Side-chain changes in a minibinder against an NTF2 fold immunity protein

The starting design was a 74-residue minibinder that laid a helix and a strand against its target, an NTF2 fold immunity protein domain-containing protein from Enterobacterales. All structures here, and all gains, losses and ties, were computed rather than measured.

Target sequence: MTELSKAEKVLKEFIIQMNQWELKYYPLFRNEGMTAYKDAAKKELDDIYTLFCTKKERKQGRQVSLSCGEPPEYSPDEEVLSNELNKNKCVFITQQHTGFKNQYRYTLQFKNDEWRIDKKEWFDDKWKQAYL

Starting binder: MILKGIATPKELIRIIRSVGDFDDAVQIIEQIEKARGISPKILDLKDSNGNEFNLRMDYDAEKNLISYIFEQVN

Co-folded model of the target and the binder:
């Protein structure tokens, strides 16, 4: 398995798990309120970030806001349009086919013998900071 | 505090910004306006002082209006 394909697998698995988290917790939050499920939702989301993302404090994004809705923000049909590998850094540009239908740019880092997602950007006239 | 209403995406951004920096929520509202078809959304927001808020949004793409509830929960 090439390094590029390993990095892509990490990104695609993250997207799948974030999709599954949202499918589970959006109906619970909507129907029963966030307070009842907030701690369980936060713990499961932290576990996903621990598996797939670089270890840094994130003050914005789903890990903090527990944002969810319908349709899910992450979907397994998100398509990798391009990739670039440069030493210990891999960049993917993707296309959403559902939801906001954004293009995203994901930057992954290779450290400690593994690929991890470090940041996400969205295209709106130019690349702007997004949140994982 | 509890704020409820109907606003355009731009008006809701101003309302949210008057309470805190909440960049994630602002970006979601910007993406809702650009996509014109994404609804509903629920977020848990925390400011720098530890105040916690819930934001619920439901977007009407035909009218370009968001029905929202924005309330402090602590």
């Amino acid at each position: 398995m090439t390094e590029l394909s390993k990095a892509e697998k990490v990104l695609k698995e993250f997207i799948i798990q974030m999709n599954q988290w949202e499918l589970k917790y959006y109906p619970l939050f909507r129907n029963e309120g966030m307070t009842a499920y907030k701690d369980a939702a936060k713990k499961e989301l932290d576990d996903i970030y621990t598996l797939f993302c670089t270890k840094k404090e994130r003050k914005q994004g789903r890990q903090v806001s527990l944002s969810c809705g319908e349709p899910p923000e992450y979907s397994p049909d998100e398509e990798v349009l391009s990739n670039e590998l440069n030493k210990n850094k891999c960049v993917f540009i993707t296309q959403q086919h559902t939801g906001f239908k954004n293009q995203y740019r994901y930057t992954l880092q290779f450290k400690n013998d593994e690929w991890r997602i470090d940041k996400k950007e969205w295209f709106d006239d130019k690349w702007k900071q997004a949140y994982l | 505090m509890i704020l409820k209403g109907i606003a355009t995406p731009k008006e809701l951004i101003r309302i949210i910004r008057s309470v805190g920096d909440f960049d994630d929520a602002v970006q979601i509202i910007e993406q809702i306006e650009k996509a014109r078809g994404i609804s509903p959304k629920i977020l848990d927001l925390k400011d720098s002082n530890g105040n916690e808020f819930n934001l619920r949004m439901d977007y009407d793409a035909e009218k370009n209006l968001i029905s929202y509830i924005f309330e402090q929960v602590n």

The binder's second strand formed backbone hydrogen bonds with target Ser65, Cys68 and Glu70. Its second helix lay across target Phe100, Trp122 and Tyr131, with binder Asp24 bonding to target Gln60 and Ser65. This design was the first baseline.

The binder bearing p.Lys41Asn was predicted to engage the target far less tightly than the baseline. Lys41, on the second strand, had only grazed the target, including acidic Glu22 and Glu73, yet the mutant could not be placed reliably. Such light contacts did not explain so large a loss.

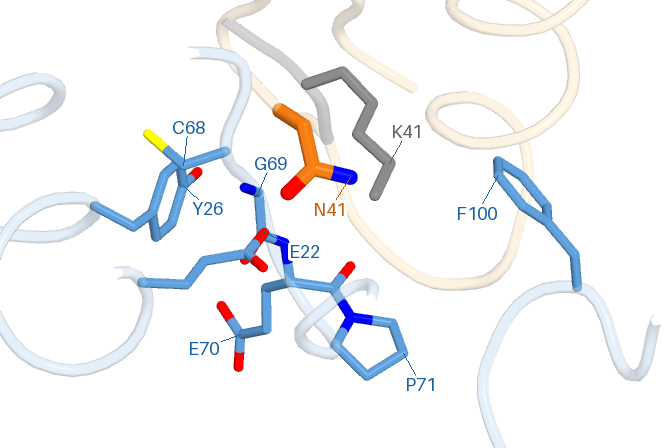
The p.Lys41Asn mutant laid onto the earlier pose, with the old side chain gray, the new one orange, and target residues including Glu22 and Cys68 blue. Throughout, dashed lines are the polar contacts of just the one model drawn; a bond that most other predictions lack is treated as absent in the text.

Of the baseline and p.Gln31Glu/p.Lys41Gln, the better predicted binder was the baseline, by far. Helical Gln31 had rested against target Phe100 and Trp122, and the mutant found no dependable position. A charge beside those rings may have been costly, but neither change was tested alone.

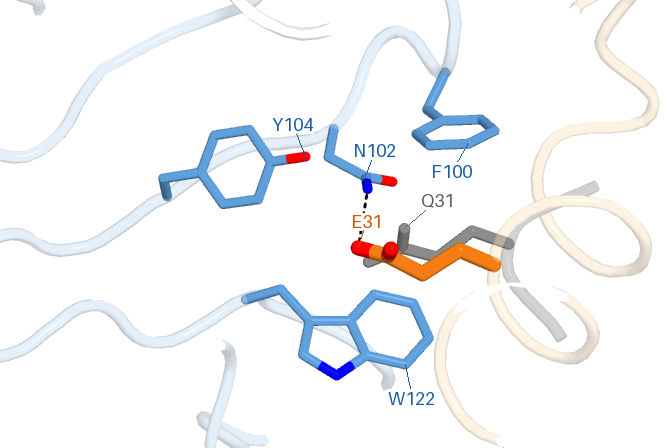
The p.Gln31Glu change beside target Phe100, Asn102, Tyr104 and Trp122.

The p.Gln27Glu/p.Arg56Gln mutant lost much of its predicted affinity. Helical Gln27 had touched target Trp122 and Tyr131 and bonded to the Gln129 backbone, while third-strand Arg56 bonded to the backbone of target Phe29. No convincing complex emerged, perhaps partly because glutamate lacks glutamine's hydrogen-bond donor.

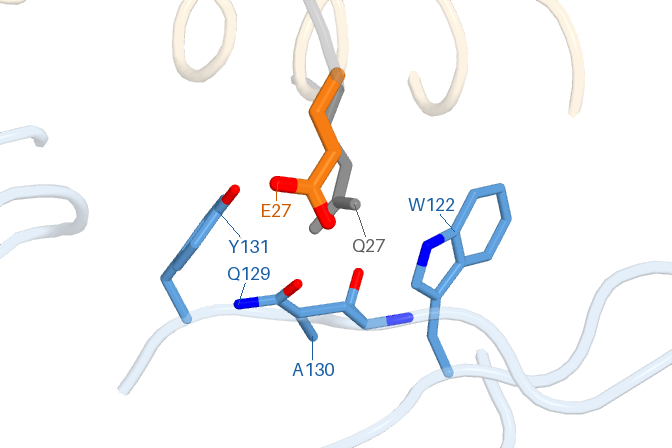
The p.Gln27Glu change near target Trp122, Gln129 and Tyr131.

For p.Ile28Pro/p.Ile32Val, the computed verdict was strongly detrimental. Both helical isoleucines had faced target Phe100, Ile28 only glancingly, and the mutant's placement was uncertain. Proline could have disrupted the helix, and the shorter valine could have loosened the packing.

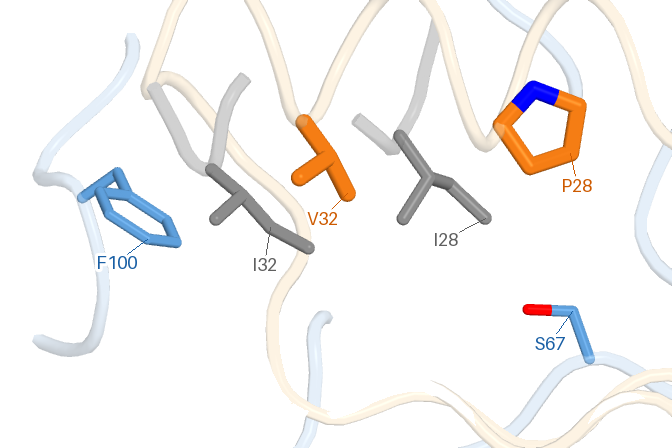
The p.Ile28Pro/p.Ile32Val changes with target Ser67 and Phe100.

With p.Ile38Glu/p.Lys41Asn, the binder was expected to hold the target much less tightly than the baseline. Second-strand Ile38 had nestled against target Pro71, Gly99 and Phe100. No reliable arrangement remained, but p.Lys41Asn had done that alone, so the glutamate's effect was unknown.

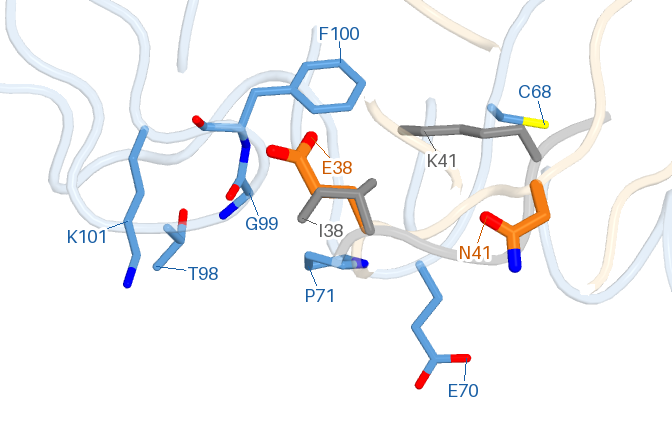
The p.Ile38Glu/p.Lys41Asn mutant laid onto the earlier pose, near target Pro71, Gly99 and Phe100.

Between the baseline and p.Glu52Ile, the predictions favored the mutant, which became the new baseline. Third-strand Glu52 had formed a salt bridge with target Lys38, which isoleucine scarcely reached. The contacts did not explain the gain, though isoleucine's preference for strands may have helped.

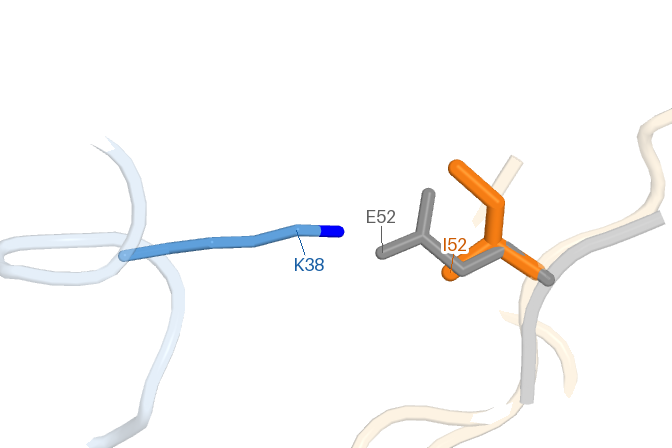
The p.Glu52Ile change beside target Lys38.

The p.Asp24Tyr/p.Pro40Val mutant gained predicted affinity. Tyr24 kept the backbone bond to target Gln60 and spread over Gln60, Gly61, Arg62, Ser65, Ser67 and Tyr131, where aspartate had made mostly polar contacts. On the second strand, Val40 retained proline's contacts with target Tyr26 and Glu70 and added Arg30. Broader packing at either site could have contributed, and both changes were carried forward.

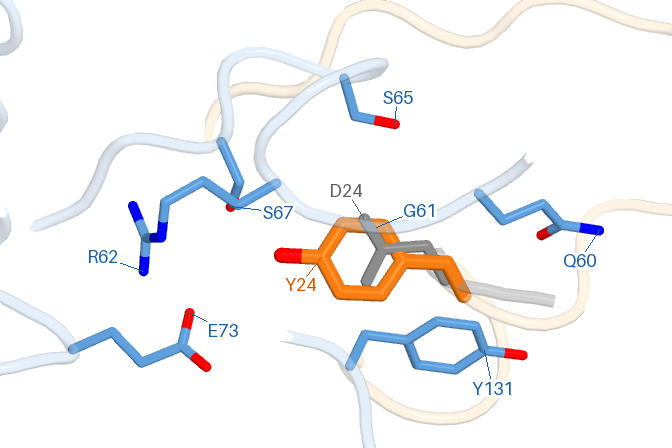
The p.Asp24Tyr change among target Gln60, Arg62, Ser65 and Tyr131.

The calculations judged p.Tyr24Thr/p.Asp44Gln highly detrimental. Thr24 offered only a hydrogen bond to target Gln60 in place of the ring's packing. Second-strand Gln44 still paired with target Ser65 but lacked aspartate's salt bridge to Lys38. Either loss could have mattered.

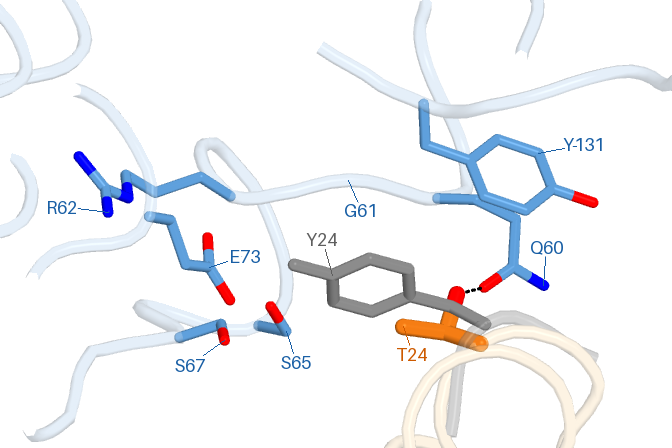
The p.Tyr24Thr change near target Gln60, Ser65 and Tyr131.

The binder bearing p.Tyr24Leu was modelled as engaging far less tightly than the baseline. It adopted a different pose, in which Leu24 had no consistent contact with the target. This single change suggested that hydrophobicity alone could not replace tyrosine's flat ring and hydroxyl.

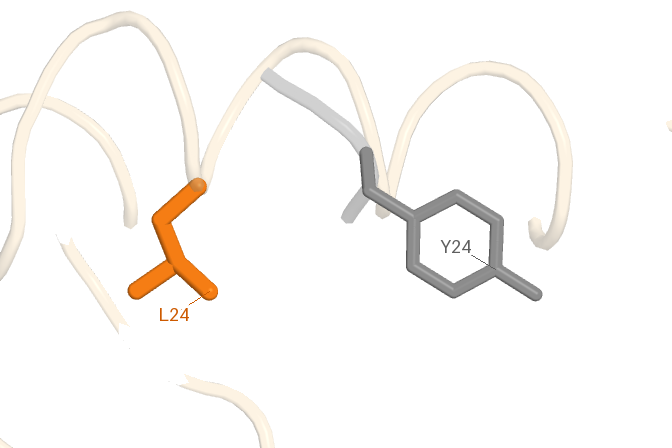
The p.Tyr24Leu change, with the old binder laid onto the new pose.

Of the baseline and p.Ser39Ala, the baseline was the better predicted binder. Second-strand Ser39 had bonded to the backbone of target Glu70 through both its own backbone and its hydroxyl, whereas alanine merely brushed that residue. The hydroxyl probably helped secure the strand pairing.

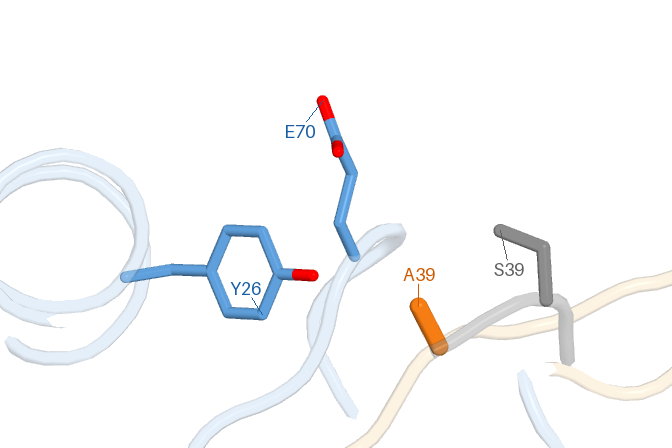
The p.Ser39Ala change with target Tyr26 and Glu70.

The p.Ile32Phe mutant roughly kept its predicted affinity and was not adopted. Both side chains leaned from the helix onto target Phe100, although neighboring binder Ile28 lost that contact in the mutant. The site appeared to tolerate a larger hydrophobic group without rewarding it.

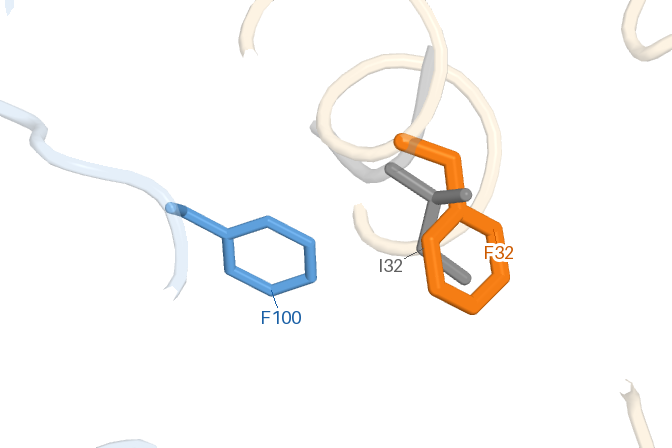
The p.Ile32Phe change beside target Phe100.

For p.Tyr24Ser, the computed verdict was detrimental. Serine preserved the backbone bond to target Gln60 and contact with Tyr131 but gave up the rest of the ring's packing, a likely cause of the decline. The penalty was milder than with leucine, which had held neither contact.

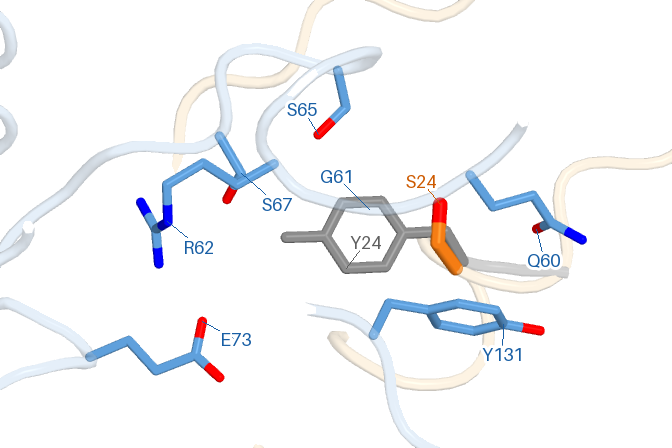
The p.Tyr24Ser change among target Gln60, Ser67 and Tyr131.

Carrying p.Asp23Thr/p.Tyr24Gln, the binder was predicted to engage much less tightly than the baseline. Both helix positions lost their backbone bonds to target Gln60. Gln24 bonded to the backbones of target Gly61 and Ser65 but packed less widely than tyrosine, and binder Asp44 stopped pairing with Ser65. The new polar contacts apparently did not compensate.

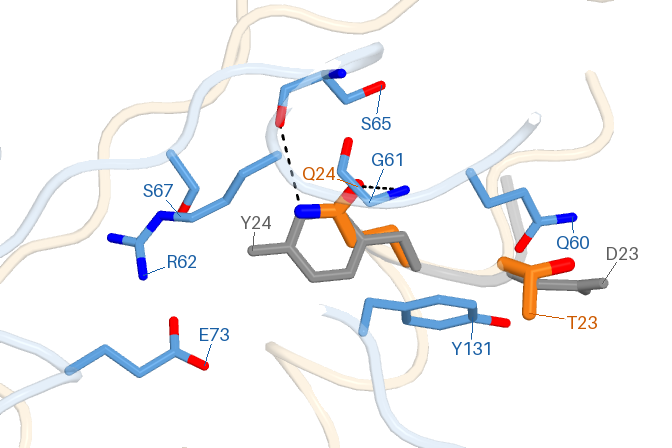
The p.Asp23Thr/p.Tyr24Gln changes near target Gln60, Gly61, Ser65 and Tyr131.

Between the baseline and p.Asp23Glu, neither was clearly the better predicted binder, so Asp23 stayed. Both residues bonded to target Gln60 through their backbone, which plausibly made the length of the acidic side chain unimportant.

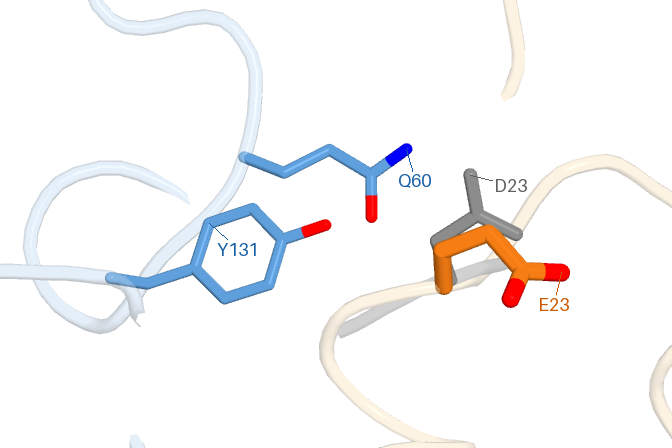
The p.Asp23Glu change with target Gln60 and Tyr131.

The p.Gln31Asp/p.Gly37Arg mutant suffered a large loss of predicted affinity. Asp31 still touched target Phe100 and bonded to Asn102, but no longer packed against Trp122. Arg37, in the binder's loop, only skimmed the target, as glycine had. The pose shifted, and binder Ile28 and Ile32 came off target Phe100. The short acid or the loss of a flexible glycine could have been responsible.

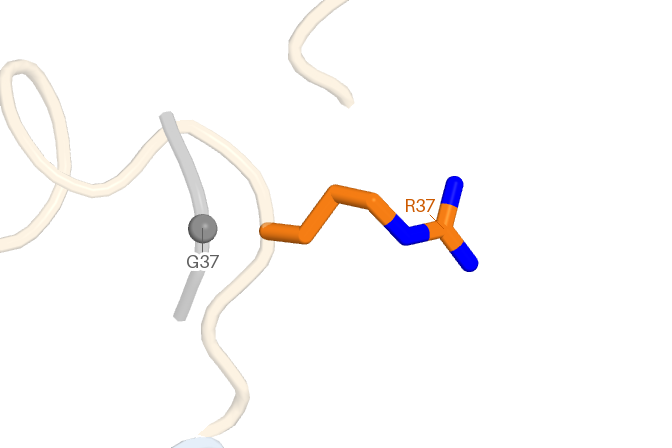
The p.Gly37Arg change, with the old binder laid onto the new pose.

The calculations judged p.Arg36Asp/p.Lys41Asp beneficial, and both changes were kept. In the loop, Arg36 had lacked a steady partner, whereas Asp36 formed a salt bridge with target Lys101. Lys41 had bridged to target Glu73 and touched Phe100, but sat near the like charge of Arg62. Asp41 instead bridged to target Arg30, packed against Met34 and paired with the Cys68 backbone. Better charge matching was a plausible cause, though the two changes could not be credited separately.

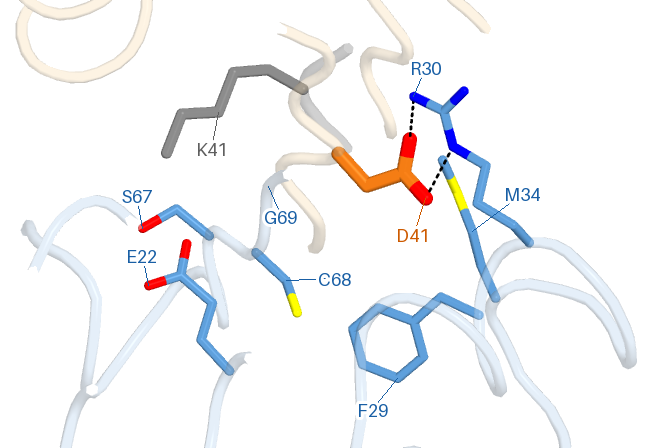
The p.Lys41Asp change among target Arg30, Met34 and Cys68.

That mutant was the best overall. It carried p.Asp24Tyr/p.Arg36Asp/p.Pro40Val/p.Lys41Asp/p.Glu52Ile, had a confidently modelled interface, and was predicted to bind far better than the start.

Final binder: MILKGIATPKELIRIIRSVGDFDYAVQIIEQIEKADGISVDILDLKDSNGNIFNLRMDYDAEKNLISYIFEQVN

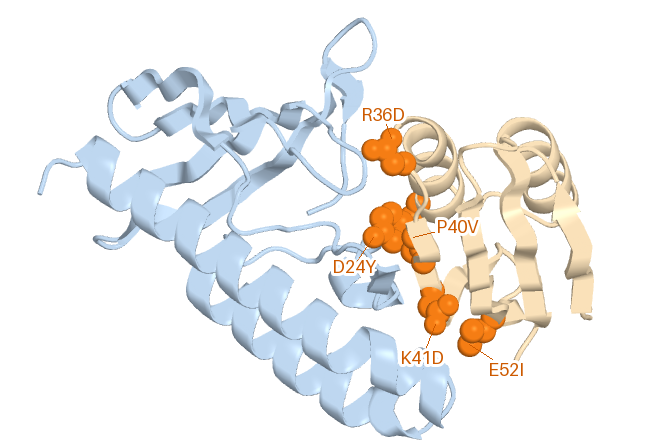
The whole final complex, with the target pale blue, the binder pale orange, and side chains that differ from the start as orange spheres.

Taken together, the predictions favored a binder helix with tyrosine at position 24, covering the target surface around Gln60, Ser65 and Tyr131. Glutamines at 27 and 31 and a hydrophobic residue at 32, either isoleucine or phenylalanine, suited the target's aromatic patch. Along the second strand, the favored design packed Ile38 against target Pro71 and Phe100 and paired backbones through binder Ser39, Asp41 and Leu43. Aspartates at 36, 41 and 44 met target Lys101, Arg30 and Lys38, respectively, while position 52 did better with isoleucine than with a salt-bridging glutamate.

The predictions disfavored leucine or serine at binder position 24, alanine at 39 and, in the starting background, asparagine at 41. Acids at 27 or 31, proline within the helix and arginine at 37 also looked risky, although each was seen only alongside another change.